# Editing a minibinder against a Chlamydiota phosphoglycerate mutase

Target sequence: MNLYLMQHGQANLKEIDMEESLSEKGQEIIKNSAIGLTKIPISFDVIICSPKKRSKQTAQIIADVFNFPKEKIIETEKVKPLAPAEETLDFISQYERVFIAGHLPSIKAIISFLLYSRSTINIDIQNGGCTKLDIEKDENILKWHLTPNILKRMI

Starting binder sequence: QNKEWREIDSSKEFVDLAGAKFPLRQLKDGDLVILSNRDKDGKSDTVFFLKREGDKIFLKEETFPVN

Folding the sequences together gives this model.
């Protein structure tokens, strides 16, 4: 299985927007990250997001840039901010190539779980940063982690 | 910027990549891993390229300003 993990875009504070939607800057950064991703070998059969508006909006921007079918965007609690890594991985096991518009800390929990690390890998995961893992029968492989700054530079 | 491949000590458990500790046992023969992190000054990102060729591990890095 190919797994792509993107931290959702920068969101408005609840004081500004009760639903914590993506800020204008957050939307721009996700769009640039998505365009950057189109410049490297990447493919997915499904985009998964949480019920949080910031996650759904991130998934929609990814889908728009990739011309990805909207009906293949799946909303689930299984990728919410505090989702247990095992529950997320059990849910996605039905798919072959998965892109998650997810959250911290669950993204770091998934990476640590897959790499059998006793300590969390200390990668600074930014809003719009993306990580690729390959899930293999014999082992799991971290392929890359790209910041939004590096993804934008690929354009 | 150092854009040249250099050999690193493959007997170590981890390599430090701008504060991210990457476990070297995760790197298989023929693998290429690409990691980027925000530098501590917040003004740049550094991209690290790690590859294993047999028993040898090689690293190169390149730093990019945020702006």
């Amino acid at each position: 299985m190919n797994l792509y993990l993107m931290q959702h875009g920068q969101a408005n504070l609840k004081e500004i927007d009760m639903e914590e939607s993506l800020s204008e800057k957050g939307q721009e950064i996700i769009k640039n990250s998505a365009i950057g991703l189109t410049k490297i070998p990447i493919s997915f059969d499904v985009i998964i997001c949480s019920p949080k508006k910031r996650s759904k909006q991130t998934a929609q921007i990814i889908a728009d840039v990739f011309n990805f079918p909207k009906e293949k965007i799946i909303e689930t609690e299984k990728v919410k901010p505090l989702a247990p890594a095992e529950e997320t991985l059990d849910f996605i096991s039905q798919y072959e190539r998965v892109f998650i518009a997810g959250h911290l800390p669950s993204i770091k929990a998934i990476i640590s779980f897959l790499l059998y690390s006793r300590s969390t890998i200390n990668i600074d995961i930014q809003n719009g940063g993306c990580t690729k893992l390959d899930i293999e029968k014999d082992e799991n492989i971290l392929k890359w982690h790209l910041t939004p700054n590096i993804l934008k530079r690929m354009i | 910027q150092n854009k040249e491949w250099r050999e690193i000590d493959s007997s170590k458990e981890f390599v430090d990549l701008a504060g991210a500790k990457f476990p070297l046992r995760q790197l298989k023969d023929g693998d290429l891993v690409i990691l980027s992190n925000r530098d501590k000054d917040g003004k740049s990102d550094t991209v690290f390229f790690l590859k294993r060729e047999g028993d040898k591990i090689f690293l190169k890095e390149e730093t990019f300003p945020v702006n």

The target is 2,3-bisphosphoglycerate-dependent phosphoglycerate mutase from Chlamydiota, possibly a single domain of it, and the binder has 67 residues. Every binding outcome here is computed from predicted structures, with nothing measured.

The site centres on a target strand whose Lys143 and His145 pair, backbone to backbone, with Ile34 and Ser36 of the binder's third strand. On one side, binder Asp45, Val47 and Phe64 meet the helix bearing target Ile150. On the other, binder Phe22 and Gln26 touch target Leu142 and Leu115, respectively. A target loop containing Ile123, Asp124 and Gln126 supplies further contacts.

## Candidate 1: Ser36Gln

With Ser36Gln, the binder is predicted to bind far less avidly than the starting design. Besides pairing the strands, binder Ser36 hydrogen-bonds to the backbone of target His145 and Thr147. The glutamine variant has no reliable bound structure, perhaps because the longer side chain lacks room. The starting design remains the incumbent, the best so far.

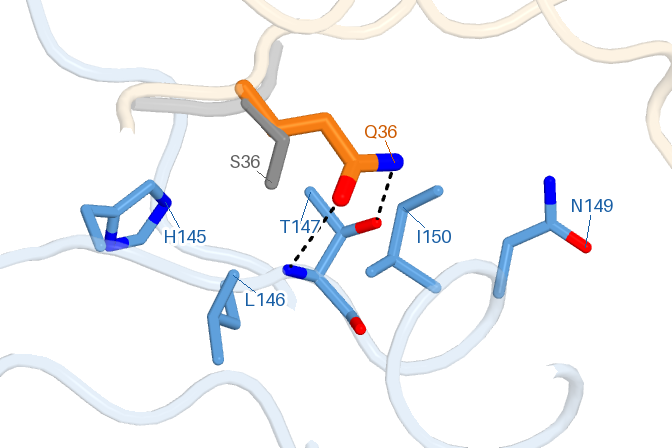
Ser36Gln is shown with the old side chain gray, the new one orange, and target residues including His145, Leu146 and Thr147 blue. Only one of the repeated predictions is pictured each time, with dashes for its possible hydrogen bonds; a bond that most other predictions lack is treated as absent in the text.

## Candidate 2: Ser36Ala

After Ser36Ala, the binder is expected to hold the target more tightly than the incumbent does. Alanine keeps the strand pairing with target His145, gives up the hydroxyl's hydrogen bonds and rests against target Leu146. A methyl group probably suits this spot because it costs less to remove from water. Ala36 is carried forward.

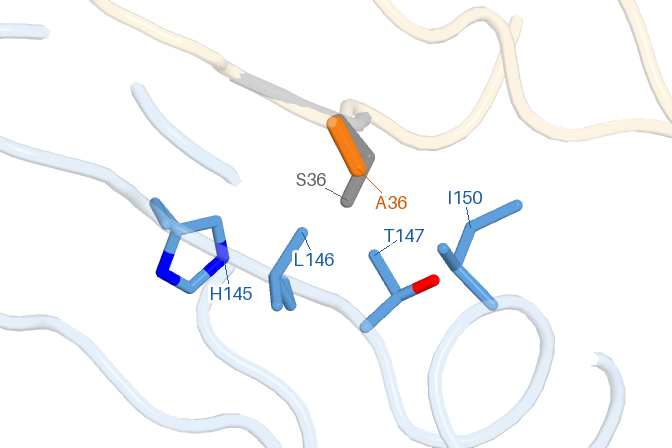
Ser36Ala is shown beside target His145, Leu146, Thr147 and Ile150.

## Candidate 3: Gln26Asn/Glu62Ile

If Gln26Asn/Glu62Ile is introduced, predicted binding improves. In the incumbent, the binder's loop residue Gln26 only grazes target Leu115, Glu139 and Asn140, whereas the shorter asparagine settles against Leu115. Binder position 62, on the fifth strand, makes no lasting target contact before or after. The loop offers the visible explanation, but neither edit is tested alone. Both are carried forward.

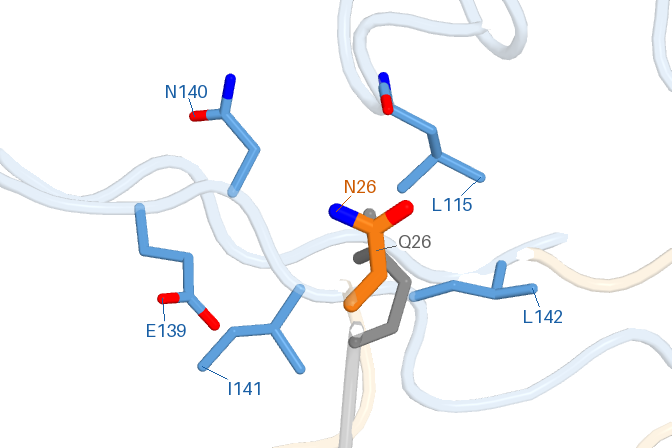
Gln26Asn is shown with target Leu115 and Glu139 through Leu142.

## Candidate 4: Asp45Ser

With Asp45Ser, the modelled binder binds far less avidly. Asp45, on the binder's fourth strand, hydrogen-bonds to target Thr147 and Asn149 and lies against both of them and Ile150. Serine is shorter and uncharged, so it plausibly cannot sustain this network, although the variant cannot be placed reliably enough to tell. The incumbent stays.

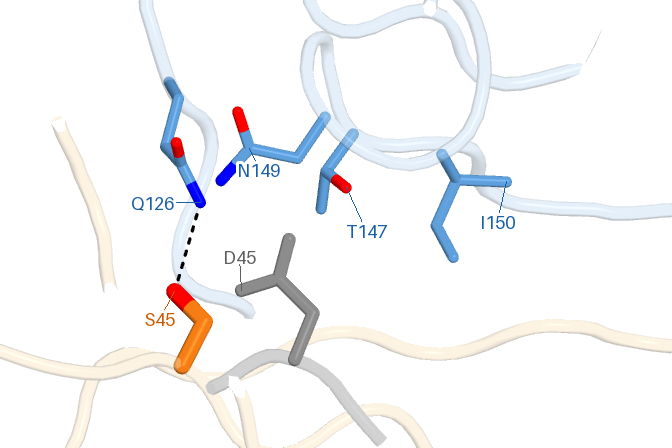
Asp45Ser is shown near target Thr147, Asn149 and Ile150.

## Candidate 5: Asn37Glu

After Asn37Glu, the predicted hold is about as tight as the incumbent's. Both residues at this third-strand position hydrogen-bond to the backbone of target Asp124. Glutamate brings a negative charge close to that aspartate, while binder Ala36 gains contact with target Thr147. These effects may cancel, or both may be small. The edit is not kept.

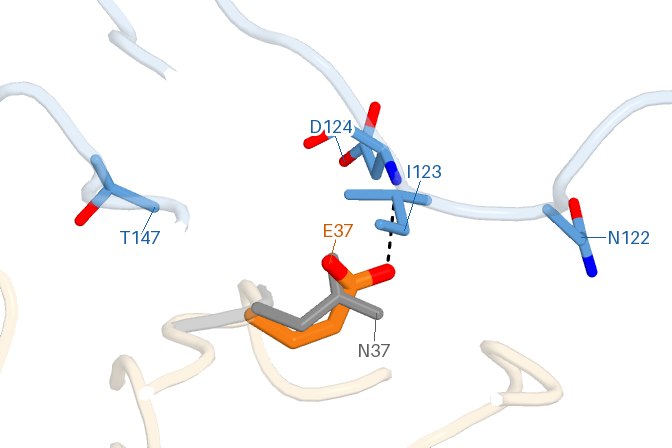
Asn37Glu is shown beside target Asn122, Ile123 and Asp124.

## Candidate 6: Asp45Ala/Phe64Trp

If Asp45Ala/Phe64Trp is introduced, binding is expected to weaken greatly. Alanine cannot make the aspartate's hydrogen bonds to target Thr147 and Asn149. Tryptophan enlarges a fifth-strand ring that already lies against target Ile150 and Arg153. No dependable complex emerges, and either edit could be responsible, though the result resembles that of Asp45Ser. The incumbent stays.

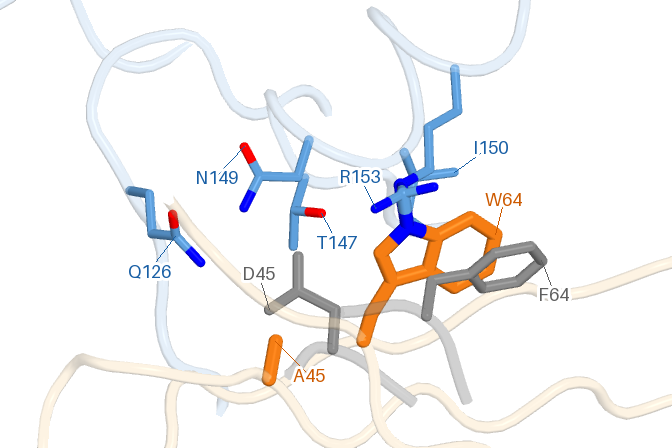
Asp45Ala/Phe64Trp is shown with target Thr147, Asn149, Ile150 and Arg153.

## Candidate 7: Asn37Tyr/Asp45Tyr

With Asn37Tyr/Asp45Tyr, the binder is predicted to bind far less avidly. Large rings replace two compact polar side chains, one bonded to the backbone of target Asp124 and the other to target Thr147 and Asn149. The variant's placement is uncertain. Losing binder Asp45 could be explanation enough, so tyrosine at 37 cannot be judged separately. Neither edit is kept.

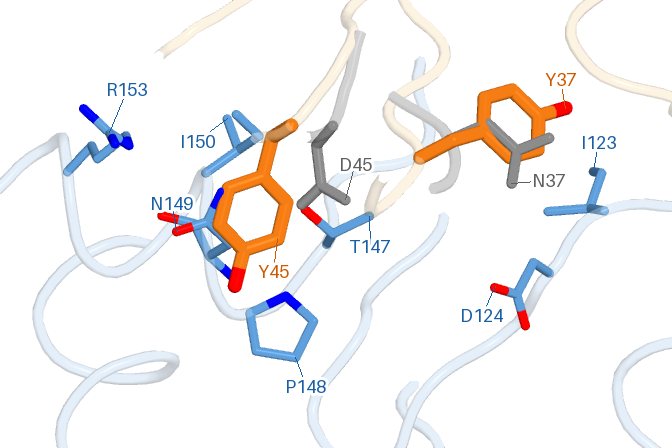
Asn37Tyr/Asp45Tyr is laid onto the earlier design's pose, near target Asp124, Thr147 and Asn149.

## Candidate 8: Ala36His

After Ala36His, the computed hold is far looser than the incumbent's. Binder Ala36 sits against target Leu146 while its backbone pairs with target His145. Histidine, like glutamine earlier, yields no trustworthy bound arrangement, suggesting that bulk here pushes the paired strands apart. Ala36 stays.

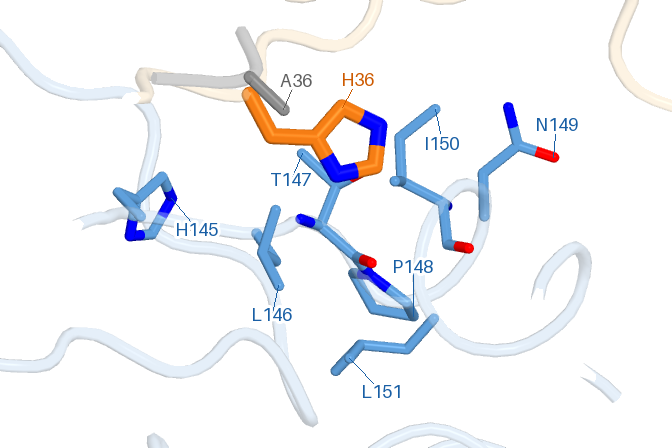
Ala36His is laid onto the earlier design's pose, among target His145 through Leu151.

## Candidate 9: Asn37Leu

If Asn37Leu is introduced, binding is predicted to improve. The binder trades a hydrogen bond to the backbone of target Asp124 for nonpolar packing against target Ile123, plausibly a good exchange on a surface where water competes for hydrogen bonds. Other shifts may contribute: binder Asn26 bonds to the backbone of target Leu142, and binder Ala36 reaches target Ile150, while binder Arg25 loses its bond to the backbone of target Tyr116. Leu37 is carried forward.

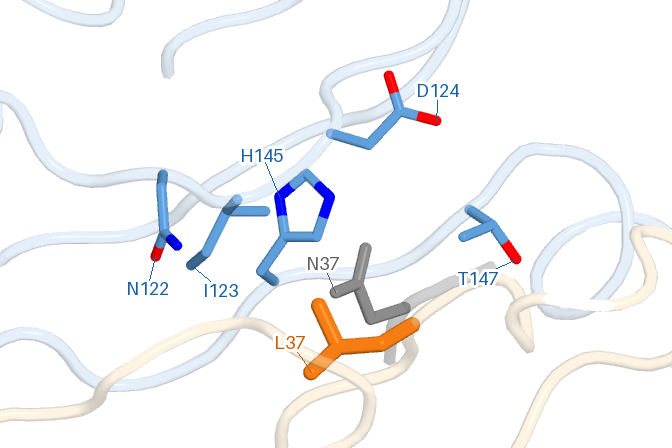
Asn37Leu is shown beside target Ile123, Asp124 and His145.

## Candidate 10: Asn26Val/Asp31Lys

With Asn26Val/Asp31Lys, the binder is expected to bind more avidly. Valine drops the hydrogen bond to the backbone of target Leu142 but touches both that leucine and target Leu115. On the binder's third strand, Asp31 only brushes target Ile141 and Lys143, whereas lysine lies against Ile141. Binder Val33 also gains contact with target Leu142. Broader hydrophobic coverage is a likely reason, with each edit's share unknown. Both are carried forward.

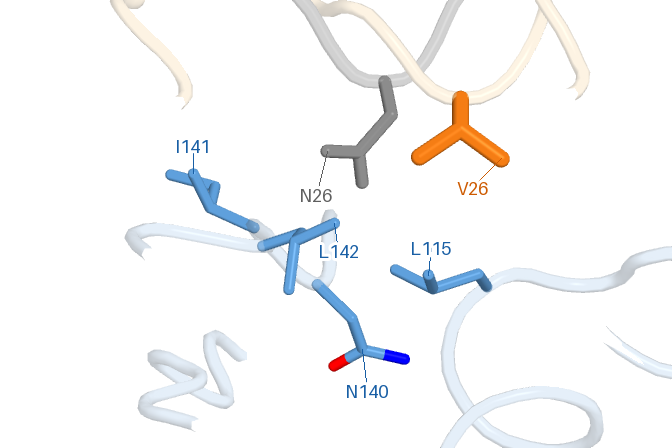
Asn26Val is shown with target Leu115, Ile141 and Leu142.

## Candidate 11: Val26Gln/Ala36Ser

After Val26Gln/Ala36Ser, the modelled binder holds on more loosely than the incumbent does. Both edits restore starting residues. Glutamine keeps contact with target Leu115 and bonds to its backbone, but leaves target Leu142. Serine keeps alanine's contacts and adds hydrogen bonds to target Thr147. The extra bonds apparently do not repay the cost of burying polar groups. The incumbent stays.

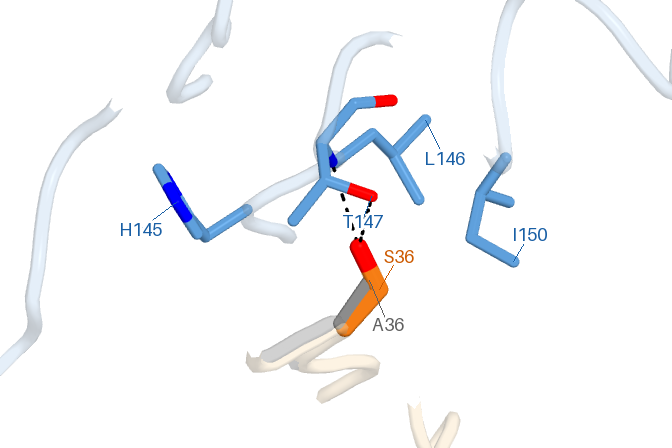
Ala36Ser is shown beside target His145, Leu146, Thr147 and Ile150.

## Candidate 12: Ala36Tyr/Arg38Ser

If Ala36Tyr/Arg38Ser is introduced, predicted binding weakens sharply. Tyrosine puts a large ring where a methyl meets target Leu146 and Ile150, and serine removes the third-strand arginine that touches and hydrogen-bonds to target Gln126. There is no reliable complex to inspect. Crowding at binder position 36 fits the earlier results, but the arginine's loss may also matter. Neither edit is kept.

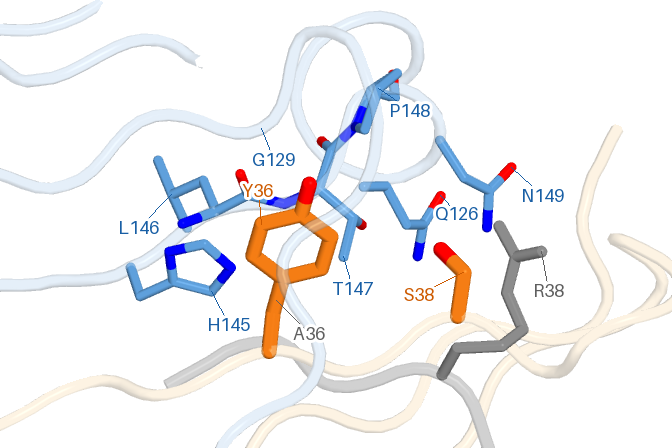
Ala36Tyr/Arg38Ser is laid onto the earlier design's pose, near target Gln126, His145 and Leu146.

## Candidate 13: Leu37Gln

With Leu37Gln, the binder is predicted to bind much as before. Glutamine keeps the packing against target Ile123 and recovers the bond to the backbone of target Asp124. Binder Ala20 and Ala36 gain contact with target Asn122 and Thr147, respectively, while binder Val26 loses target Leu142. A polar side chain seems acceptable here if it still packs. Leu37 stays.

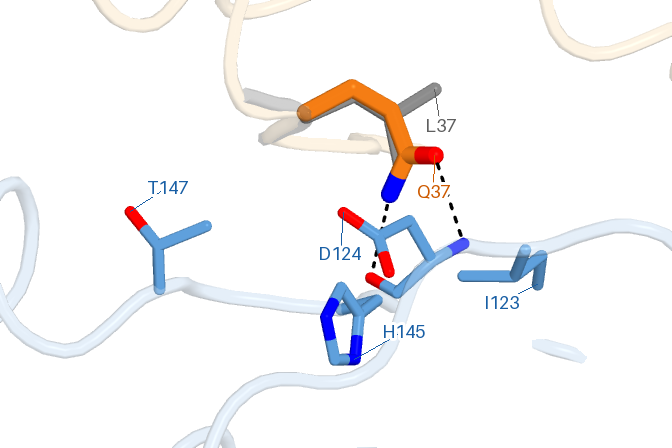
Leu37Gln is shown with target Ile123, Asp124, His145 and Thr147.

## Candidate 14: Ile34Trp/Ala36Ser

After Ile34Trp/Ala36Ser, the expected hold is looser than the incumbent's. Tryptophan preserves the strand pairing and adds packing against target Ile40, Trp144, Leu146 and Met154. Serine adds hydrogen bonds to target His145 and Thr147, and binder Lys28 and Leu35 gain contact with target Glu139 and His145, respectively. These gains do not explain the decline. A buried hydroxyl at binder position 36 is again a suspect, but the tryptophan is not tested alone. The incumbent stays.

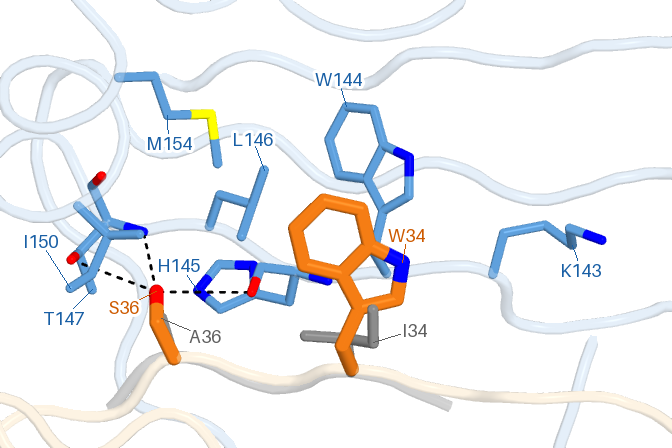
Ile34Trp/Ala36Ser is shown with target Lys143 through Thr147, Ile150 and Met154.

## Candidate 15: Lys31Met/Leu32Tyr

If Lys31Met/Leu32Tyr is introduced into the third strand, computed binding weakens. Methionine touches target Ile141 as lysine does, and tyrosine, like leucine, only skims target Leu142 and Lys143. Binder Val26 loses contact with target Leu142, but that also happens without a net penalty in Leu37Gln, so the cause is unclear. Neither edit is kept.

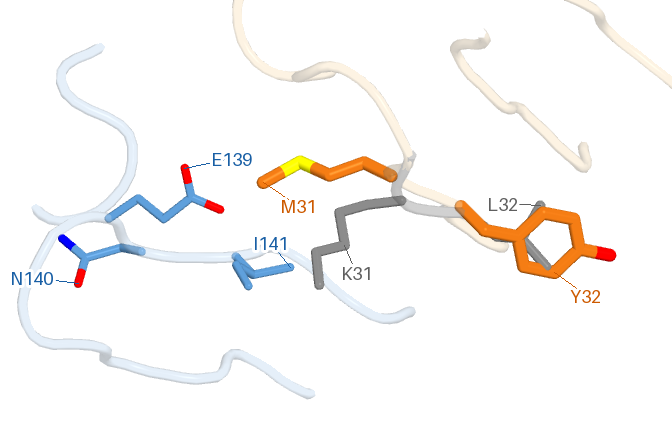
Lys31Met/Leu32Tyr is shown near target Glu139, Asn140 and Ile141.

## Candidate 16: Ala20Thr/Thr63Ile

With Ala20Thr/Thr63Ile, the binder is expected to bind about as avidly as before. Either residue at position 20, on the binder's second strand, only grazes target Asn122 and Ile123, and position 63, on its fifth, has no persistent target contact. Binder Leu37 loses its packing against target Ile123, which cautions against crediting that contact too heavily. The incumbent stays.

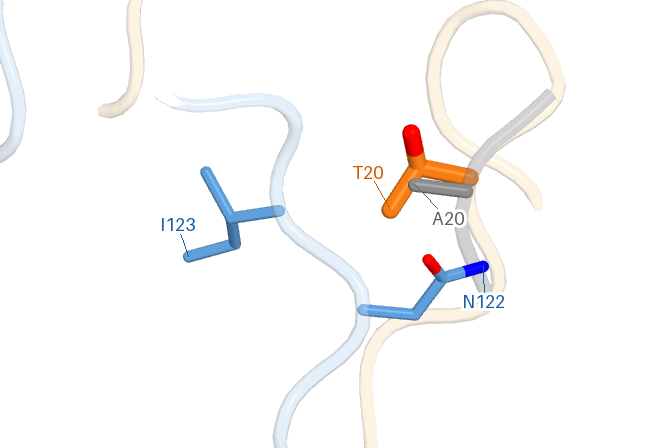
Ala20Thr is shown beside target Asn122 and Ile123.

## The final design

Candidate 10 is the best overall and is predicted to bind far better than the starting design. Relative to the start, it carries Gln26Val/Asp31Lys/Ser36Ala/Asn37Leu/Glu62Ile.

Final binder sequence: QNKEWREIDSSKEFVDLAGAKFPLRVLKDGKLVILALRDKDGKSDTVFFLKREGDKIFLKEITFPVN

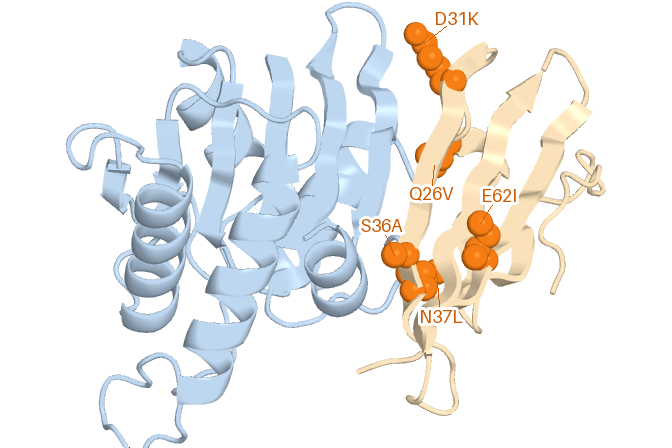
The whole final complex is shown with the target pale blue, the binder pale orange, and side chains that differ from the start as orange spheres.

## What this target wants from a binder

The predictions favor a binder strand that pairs with target Lys143 and His145 through the backbone of positions 34 and 36. Binder position 36 does best with small, nonpolar alanine against target Leu146 and Ile150. Serine fares worse, and every candidate with a bulky residue there fares far worse. The predictions also favor aspartate at binder position 45, bonded to target Thr147 and Asn149. Every candidate replacing it falls steeply, though only serine is tested alone.

Around this core, the favored side chains mostly supply packing: leucine or glutamine at 37 against target Ile123, and Val26 with Lys31, tested as a pair, over target Leu115, Ile141 and Leu142. The best design also retains binder Phe22 against target Leu142, binder Arg38 bonded to target Gln126, and binder Val47 and Phe64 against target Ile150, though their separate contributions are unknown.

The predictions argue against crowding the paired strands, removing binder Asp45, or assuming that more hydrogen bonds and contacts must mean tighter binding.